Target, a histidine kinase from Nocardia terpenica (possibly a single domain of it): MIDDHPTVPPSTDATVFAECTDRMVRQMNVIALQLNTLRYVLDRDDATADAASVASTVVSAVIGRLDALIHDTGLTMLTVTGELPR

Starting minibinder, 91 residues: MSKEKLEQYAKAKFNKAKALHARVLSIVPEAAEEEEEEEEEEEDVQLSRSTLRRILRILEQQLRSLVIPLAIMAKLFGNGTIEVSALNILQ

Predicted starting complex, target first:
């Protein structure tokens, strides 16, 4: 059995941390672009069924990405700080 | 500011993002109970423009709240290999 908690992860965790945070940055940029699209659609004065459909689609996509991002952020924080309850 | 204060601030912002996510989900009608509302060919259940704007504001706040934990983690643990400044939302 492997003894005690391996603290070897510092270098491995650093690589995993960089990959996780890089992915999180890319997801945040995608979300930011989607929110800009949503704002553009909603700021136009021509309310149409097409605009509402586009907005609903973008909302659903952003909610899904944010759900995953929240999960990933929480796991990353727990890994690097030890404990992030709640 | 100390490391512990930064971590506490990151936790607070992360928890805010989670609360905002739950708030958005409470506005989106599908999650509550799908008592087969759409059992009969559902007619487009569309959110009003004002509701969509409310959702937009909440989603923006949610994203901004998540940027803070990421920036703090990068500062405390990333050693400069992560470019948080590349986020479009960090103006």
């Amino acid at each position: 059995m492997i003894d005690d908690h391996p603290t070897v992860p510092p270098s491995t965790d650093a690589t995993v941390f960089a990959e996780c945070t890089d992915r999180m940055v890319r997801q945040m940029n995608v979300i930011a672009l989607q929110l800009n699209t949503l704002r553009y659609v909603l700021d136009r004065d021509d309310a149409t069924a097409d605009a509402a459909s586009v907005a609903s689609t973008v909302v659903s996509a952003v909610i899904g990405r944010l759900d995953a991002l929240i999960h990933d952020t929480g796991l990353t924080m727990l890994t690097v700080t030890g404990e992030l309850p709640r | 500011m100390s490391k512990e204060k930064l971590e506490q601030y990151a936790k607070a912002k992360f928890n805010k993002a989670k609360a905002l996510h739950a708030r958005v989900l409470s506005i989106v009608p599908e999650a509550a109970e799908e008592e087969e509302e759409e059992e009969e060919e559902e007619e487009d259940v569309q959110l009003s423009r004002s509701t969509l704007r409310r959702i937009l504001r909440i989603l923006e706040q949610q994203l901004r709240s998540l940027v803070i934990p990421l920036a703090i983690m990068a500062k405390l643990f990333g050693n400069g290999t992560i470019e948080v400044s590349a986020l479009n939302i960090l103006q």

The site is a largely hydrophobic helical surface running from target F17 to V80, with charged residues such as R39, D43 and D67 along it. The binder meets it with three helices, the second supplying most of the contacts. All structures and effects on binding are computed rather than measured. Edited positions always refer to the binder.

## Variant 1

The edits are N to Q at position 15, which has no stable contact, and L to D at 66, which rests on target L69, I70 and T73. If they go ahead, the starting design is predicted to remain by far the better binder. The variant cannot be placed reliably on the target, plausibly because burying a carboxylate among nonpolar side chains is costly.

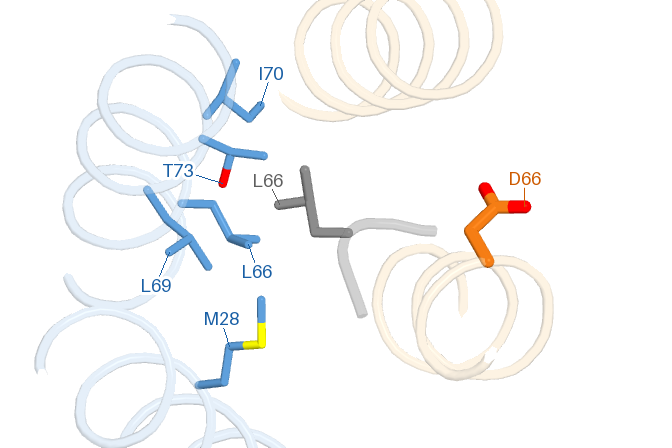
L to D at position 66, overlaid on the earlier pose near target L69, I70 and T73, with the old side chain gray, the new one orange and target residues blue. The close-ups each come from a single predicted structure, whose polar contacts are dashed; a bond that most other predictions lack is treated as absent in the text.

## Variant 2

The edits are M to V at position 73, F to A at 77 and G to M at 78. All three original residues meet target F17, the glycine only faintly; the first two also reach V80, and the methionine T76 and M77. In terms of predicted binding, this is a large step backward. Binder V73 no longer reaches target T76, and binder M78 finds no partner. The two smaller side chains may underfill the patch.

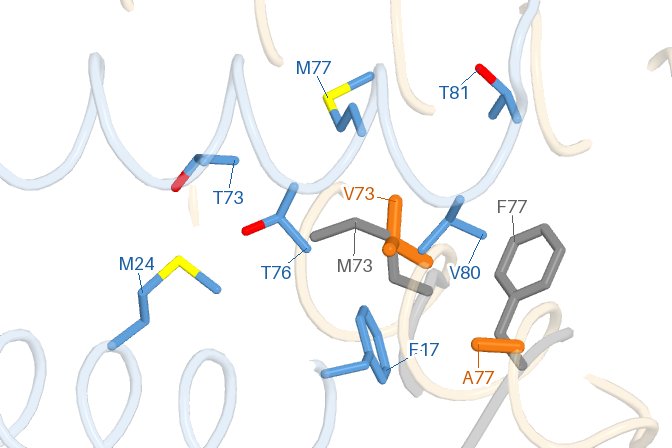
M to V at position 73 and F to A at 77, beside target F17, T76, M77 and V80.

## Variant 3

The edits are L to I at position 25, grazing target I63; L to I at 59, against target L35, V62 and L66; and F to Y at 77, against target F17 and V80. The computed effect on binding is neutral, and the starting design is kept. Both isoleucines retain the old partners, and the tyrosine adds a hydrogen bond to the target V80 backbone. These conservative swaps appear to preserve the fit.

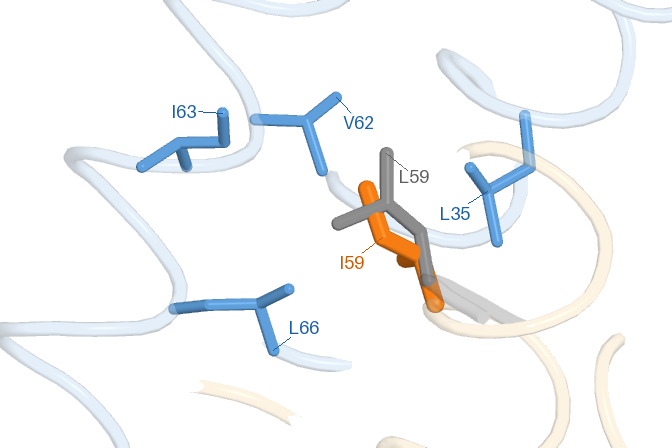
L to I at position 59, among target L35, V62 and L66.

## Variant 4

The edits are L to Y at position 56, which touches target L35, L38, R39 and L42, and F to K at 77, which touches target F17 and V80. Owing to this pair, the modelled complex strengthens, and the variant becomes the best design so far. The tyrosine keeps all but target L42, and the lysine keeps both partners, presumably through its aliphatic stem. Binder V67 and V84 gain target M28, while binder E60 loses its salt bridge to target R39. The ring may cover its patch better, but neither edit is isolated.

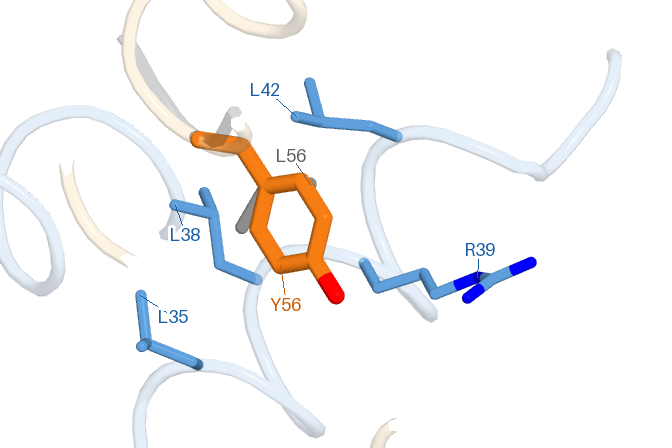
L to Y at position 56, beside target L35, L38, R39 and L42.

## Variant 5

The edits are F to Y at position 14, lying on target I70, T73, G74 and M77; L to F at 52, on target L42; and E to S at 60, brushing target L35. With these, the best design so far is expected to bind far better than the variant. The binder moves, and none of the new residues holds a lasting contact. A ring at 52 may be too bulky, though the movement obscures the cause.

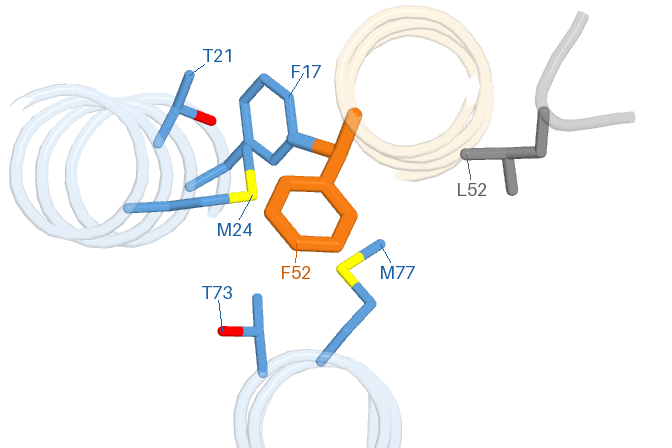
L to F at position 52, with the old binder overlaid on the new pose near target F17, T21 and M24.

## Variant 6

The edits are Q to T at position 46, R to W at 49 and L to A at 76. Only the arginine is well engaged, touching target L42 and hydrogen bonding to the backbone of target L42 and R44. For predicted binding, this is a step backward. The tryptophan spreads over target V41, L42, A47, A51 and A52 without those bonds, so added nonpolar contact may not replace them.

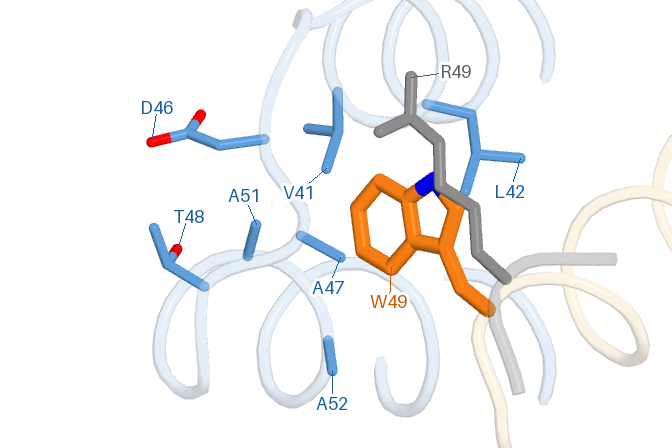
R to W at position 49, beside target V41, L42, A47, A51 and A52.

## Variant 7

The edits are F to Y at position 14, on target I70, T73, G74 and M77; R to E at 53, touching target L42 and paired with D43; and Q to L at 62, on target L66. The predicted effect is favorable for binding, and all three carry forward in the best design so far. The tyrosine keeps the old partners, reaches target P85 and hydrogen bonds to the target I70 backbone. The glutamate forms a salt bridge with target R39, and the leucine gives target L66 a nonpolar neighbor. Any of these could contribute, and the tyrosine alone now seems unlikely to explain variant 5.

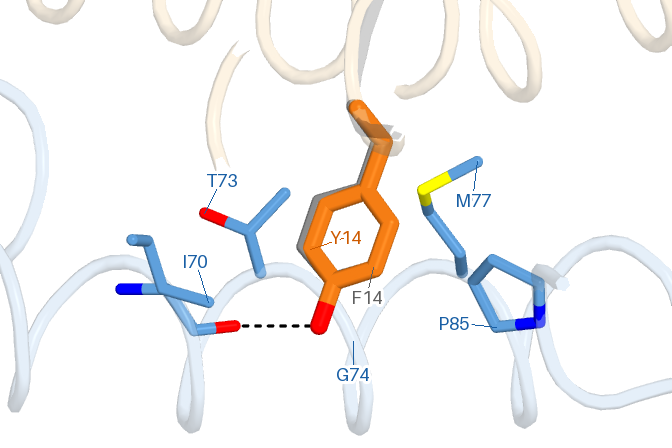
F to Y at position 14, beside target I70, T73, G74, M77 and P85.

## Variant 8

The edits are E to Q at position 7, on target T81; L to M at 25, on target I63; and A to V at 86, just reaching target V25. The modelled complex holds about as well as before, and variant 7 is retained. The glutamine keeps its contact, the methionine's loosens and the valine's tightens, suggesting tolerant positions or offsetting effects.

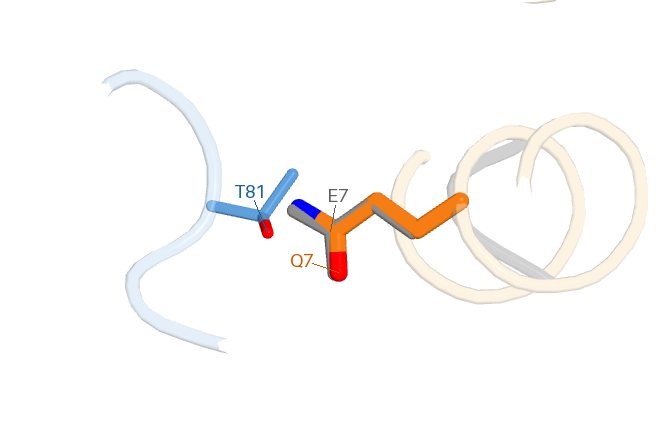
E to Q at position 7, beside target T81.

## Variant 9

The edits are N to M at position 15, now hydrogen bonded to the target R86 backbone; L to K at 62, on target L66; and L to K at 66, on target M28, L69, I70 and T73. If they are adopted, the best design so far is predicted to be much the stronger binder. No dependable binding arrangement emerges. As in variant 1, charge in the hydrophobic center is the likely cause.

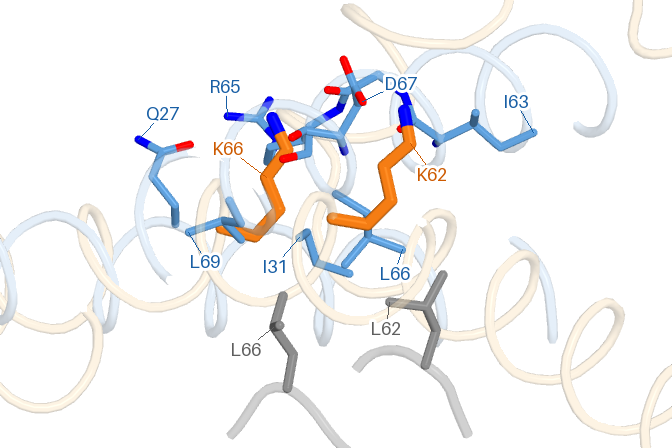
L to K at positions 62 and 66, overlaid on the earlier pose near target I31, I63, L66 and L69.

## Variant 10

The edits are E to D at position 7, on target T81; L to M at 52, on target L42 and A55; and Y to H at 56, on target L35, L38, R39 and L42. In terms of computed binding, this is a major setback. The binder repositions, the methionine moves to target L38 and R39, and the other two new residues make only glancing contact. Histidine may be too small and polar for this leucine-rich patch.

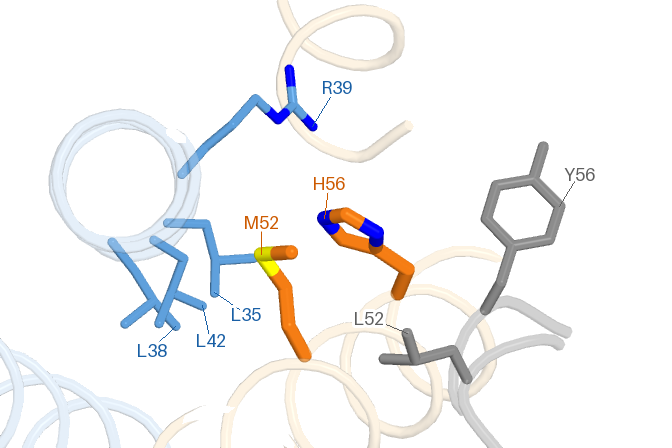
Y to H at position 56 and L to M at 52, with the old binder overlaid on the new pose near target L35, L38, R39 and L42.

## Variant 11

The edits are L to I at position 59, on target L35 and V62; L to V at 66, on target M28, L69, I70 and T73; and A to P at 86, skimming target V25. The predicted effect is unfavorable for binding. The isoleucine adds target L66, but the valine retains only target L69. Since variant 3 tolerates that isoleucine, the shorter valine or a helix-disturbing proline is more suspect.

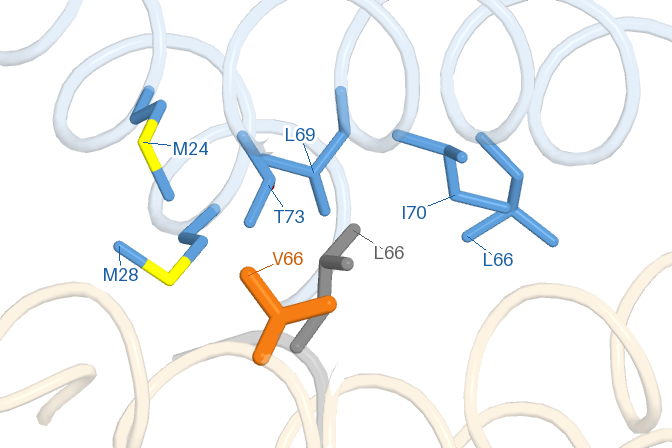
L to V at position 66, among target M28, L69, I70 and T73.

## Variant 12

The edits are R to I at position 49, bonded to the target L42 and R44 backbone; L to W at 63, on target M28, I31 and A32; and L to Y at 66, on target M28, L69, I70 and T73. Owing to these, the modelled complex weakens sharply. Both rings keep the old partners, but the binder sits differently and the isoleucine cannot make the arginine's hydrogen bonds. Central crowding and the lost bonds may both matter.

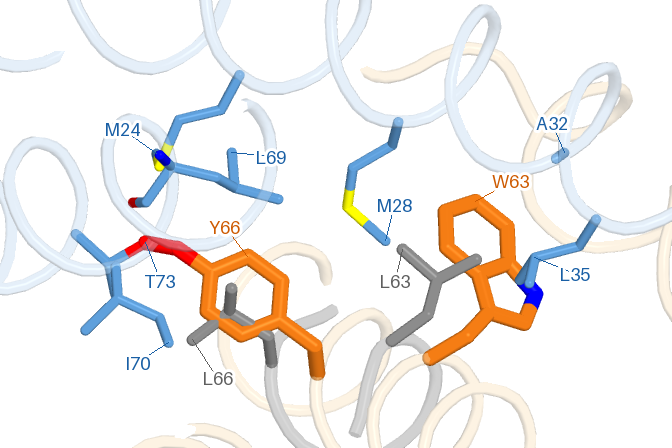
L to W at position 63 and L to Y at 66, near target M28, A32, L35, L69 and I70.

## Variant 13

The edits are A to I at position 74, scarcely meeting target F17, and I to M at 89, on target M28 and N29. Should they go ahead, the best design so far is expected to remain the better binder. The new isoleucine reaches target T21, but binder I82 loses it, and the methionine loses target M28. Added bulk at 74 may displace the third helix.

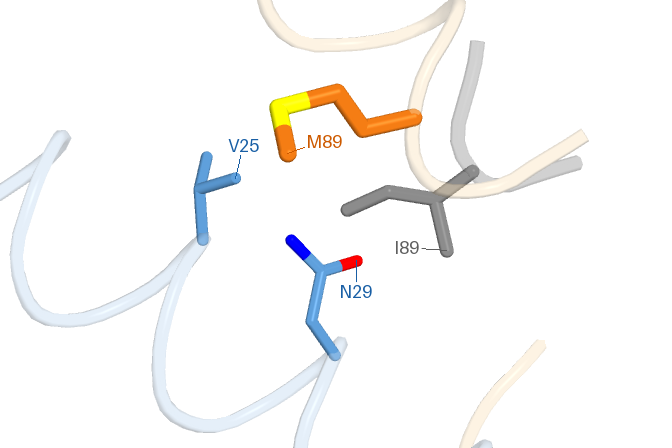
I to M at position 89, with the old binder overlaid on the new pose near target V25 and N29.

## Variant 14

The edits are A to Q at position 10 and A to G at 74, lightly touching target M77 and F17 respectively, and I to R at 89, on target M28 and N29. For predicted binding, this is a large loss. The glutamine engages target M77, but the arginine leaves both old partners and merely grazes target N36. Lost hydrophobic contact and a helix-loosening glycine are plausible causes.

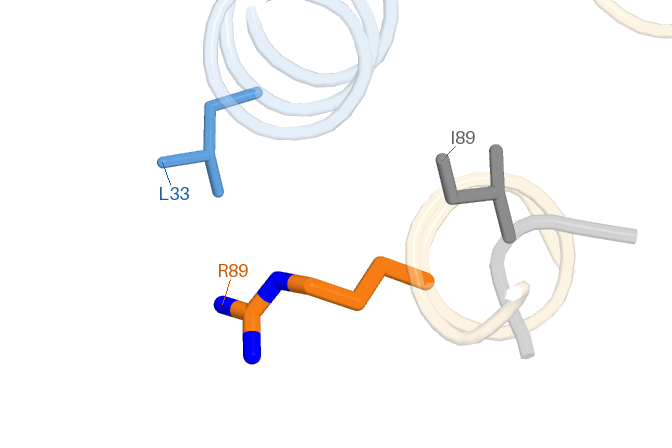
I to R at position 89, with the old binder overlaid on the new pose near target L33.

## Variant 15

The edits are H to I at position 21, Y to F at 56 and I to F at 89. The histidine touches target I63, L66, D67 and I70 and bonds to the I63 backbone; the tyrosine covers target L35, L38, R39 and L42; the isoleucine meets target M28 and N29. The computed effect on binding is unfavorable. Both phenylalanines keep those partners, whereas binder I21 retains only target I70. Losing the histidine may matter most, although binder E53 also loses its salt bridge.

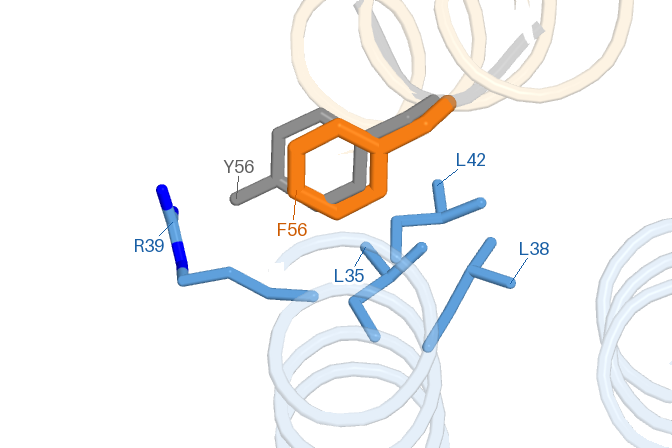
Y to F at position 56, beside target L35, L38, R39 and L42.

## Variant 16

The edits are V to R at position 67, on target M28; L to I at 76, on target V80; and I to W at 82, on target T21 and D22. With them, the predicted complex weakens. The arginine adds a hydrogen bond to the target M28 backbone, while the tryptophan loses target D22 and binder L66 loses target M28. These mixed changes do not clearly explain the result.

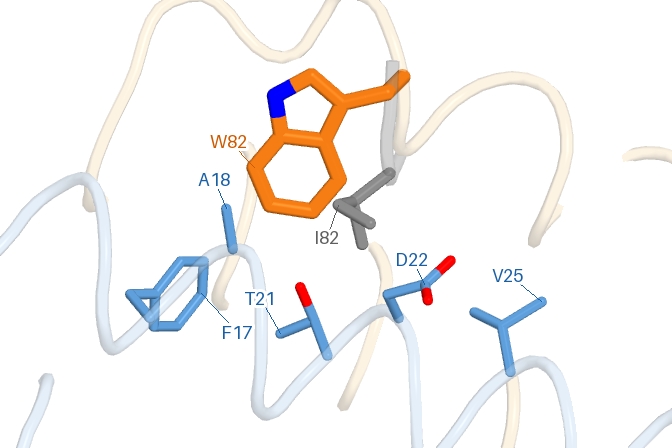
I to W at position 82, near target F17, T21, D22 and V25.

## Final design and target preferences

The best design overall is variant 7, predicted to bind better than the start through a confidently modelled interface. It carries F to Y at position 14, R to E at 53, L to Y at 56, Q to L at 62 and F to K at 77.

Final sequence: MSKEKLEQYAKAKYNKAKALHARVLSIVPEAAEEEEEEEEEEEDVQLSRSTLERIYRILEQLLRSLVIPLAIMAKLKGNGTIEVSALNILQ

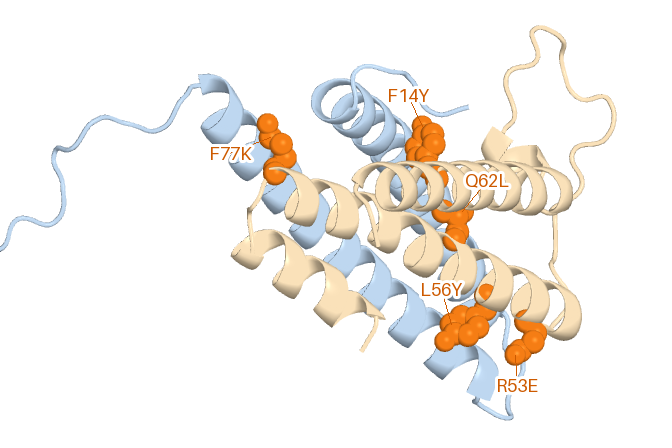
The whole final complex, with the target pale blue, the binder pale orange and side chains that differ from the start as orange spheres.

Because edits come in groups, preferences at single positions are inferences. The predictions favor a center of medium-sized aliphatic side chains at binder positions 59, 62, 63, 66 and 70, facing target M28, L35, L66, L69 and I70, with leucine at 66 preferred to every replacement tried. Binder L52, M73, I82 and I89 extend this hydrophobic surface, and tyrosines suit the flanking patches at 14 and 56.

The favored polar contacts are backbone hydrogen bonds from binder H21 and R49, and salt bridges from binder E53 to target R39 and from binder K77, in the final model, to target D13. The predictions argue against charge at 62 or 66, large rings at 63 and 66, shortened side chains at 66 or 73, and trading the hydrogen bonds at 21 and 49 for nonpolar contact.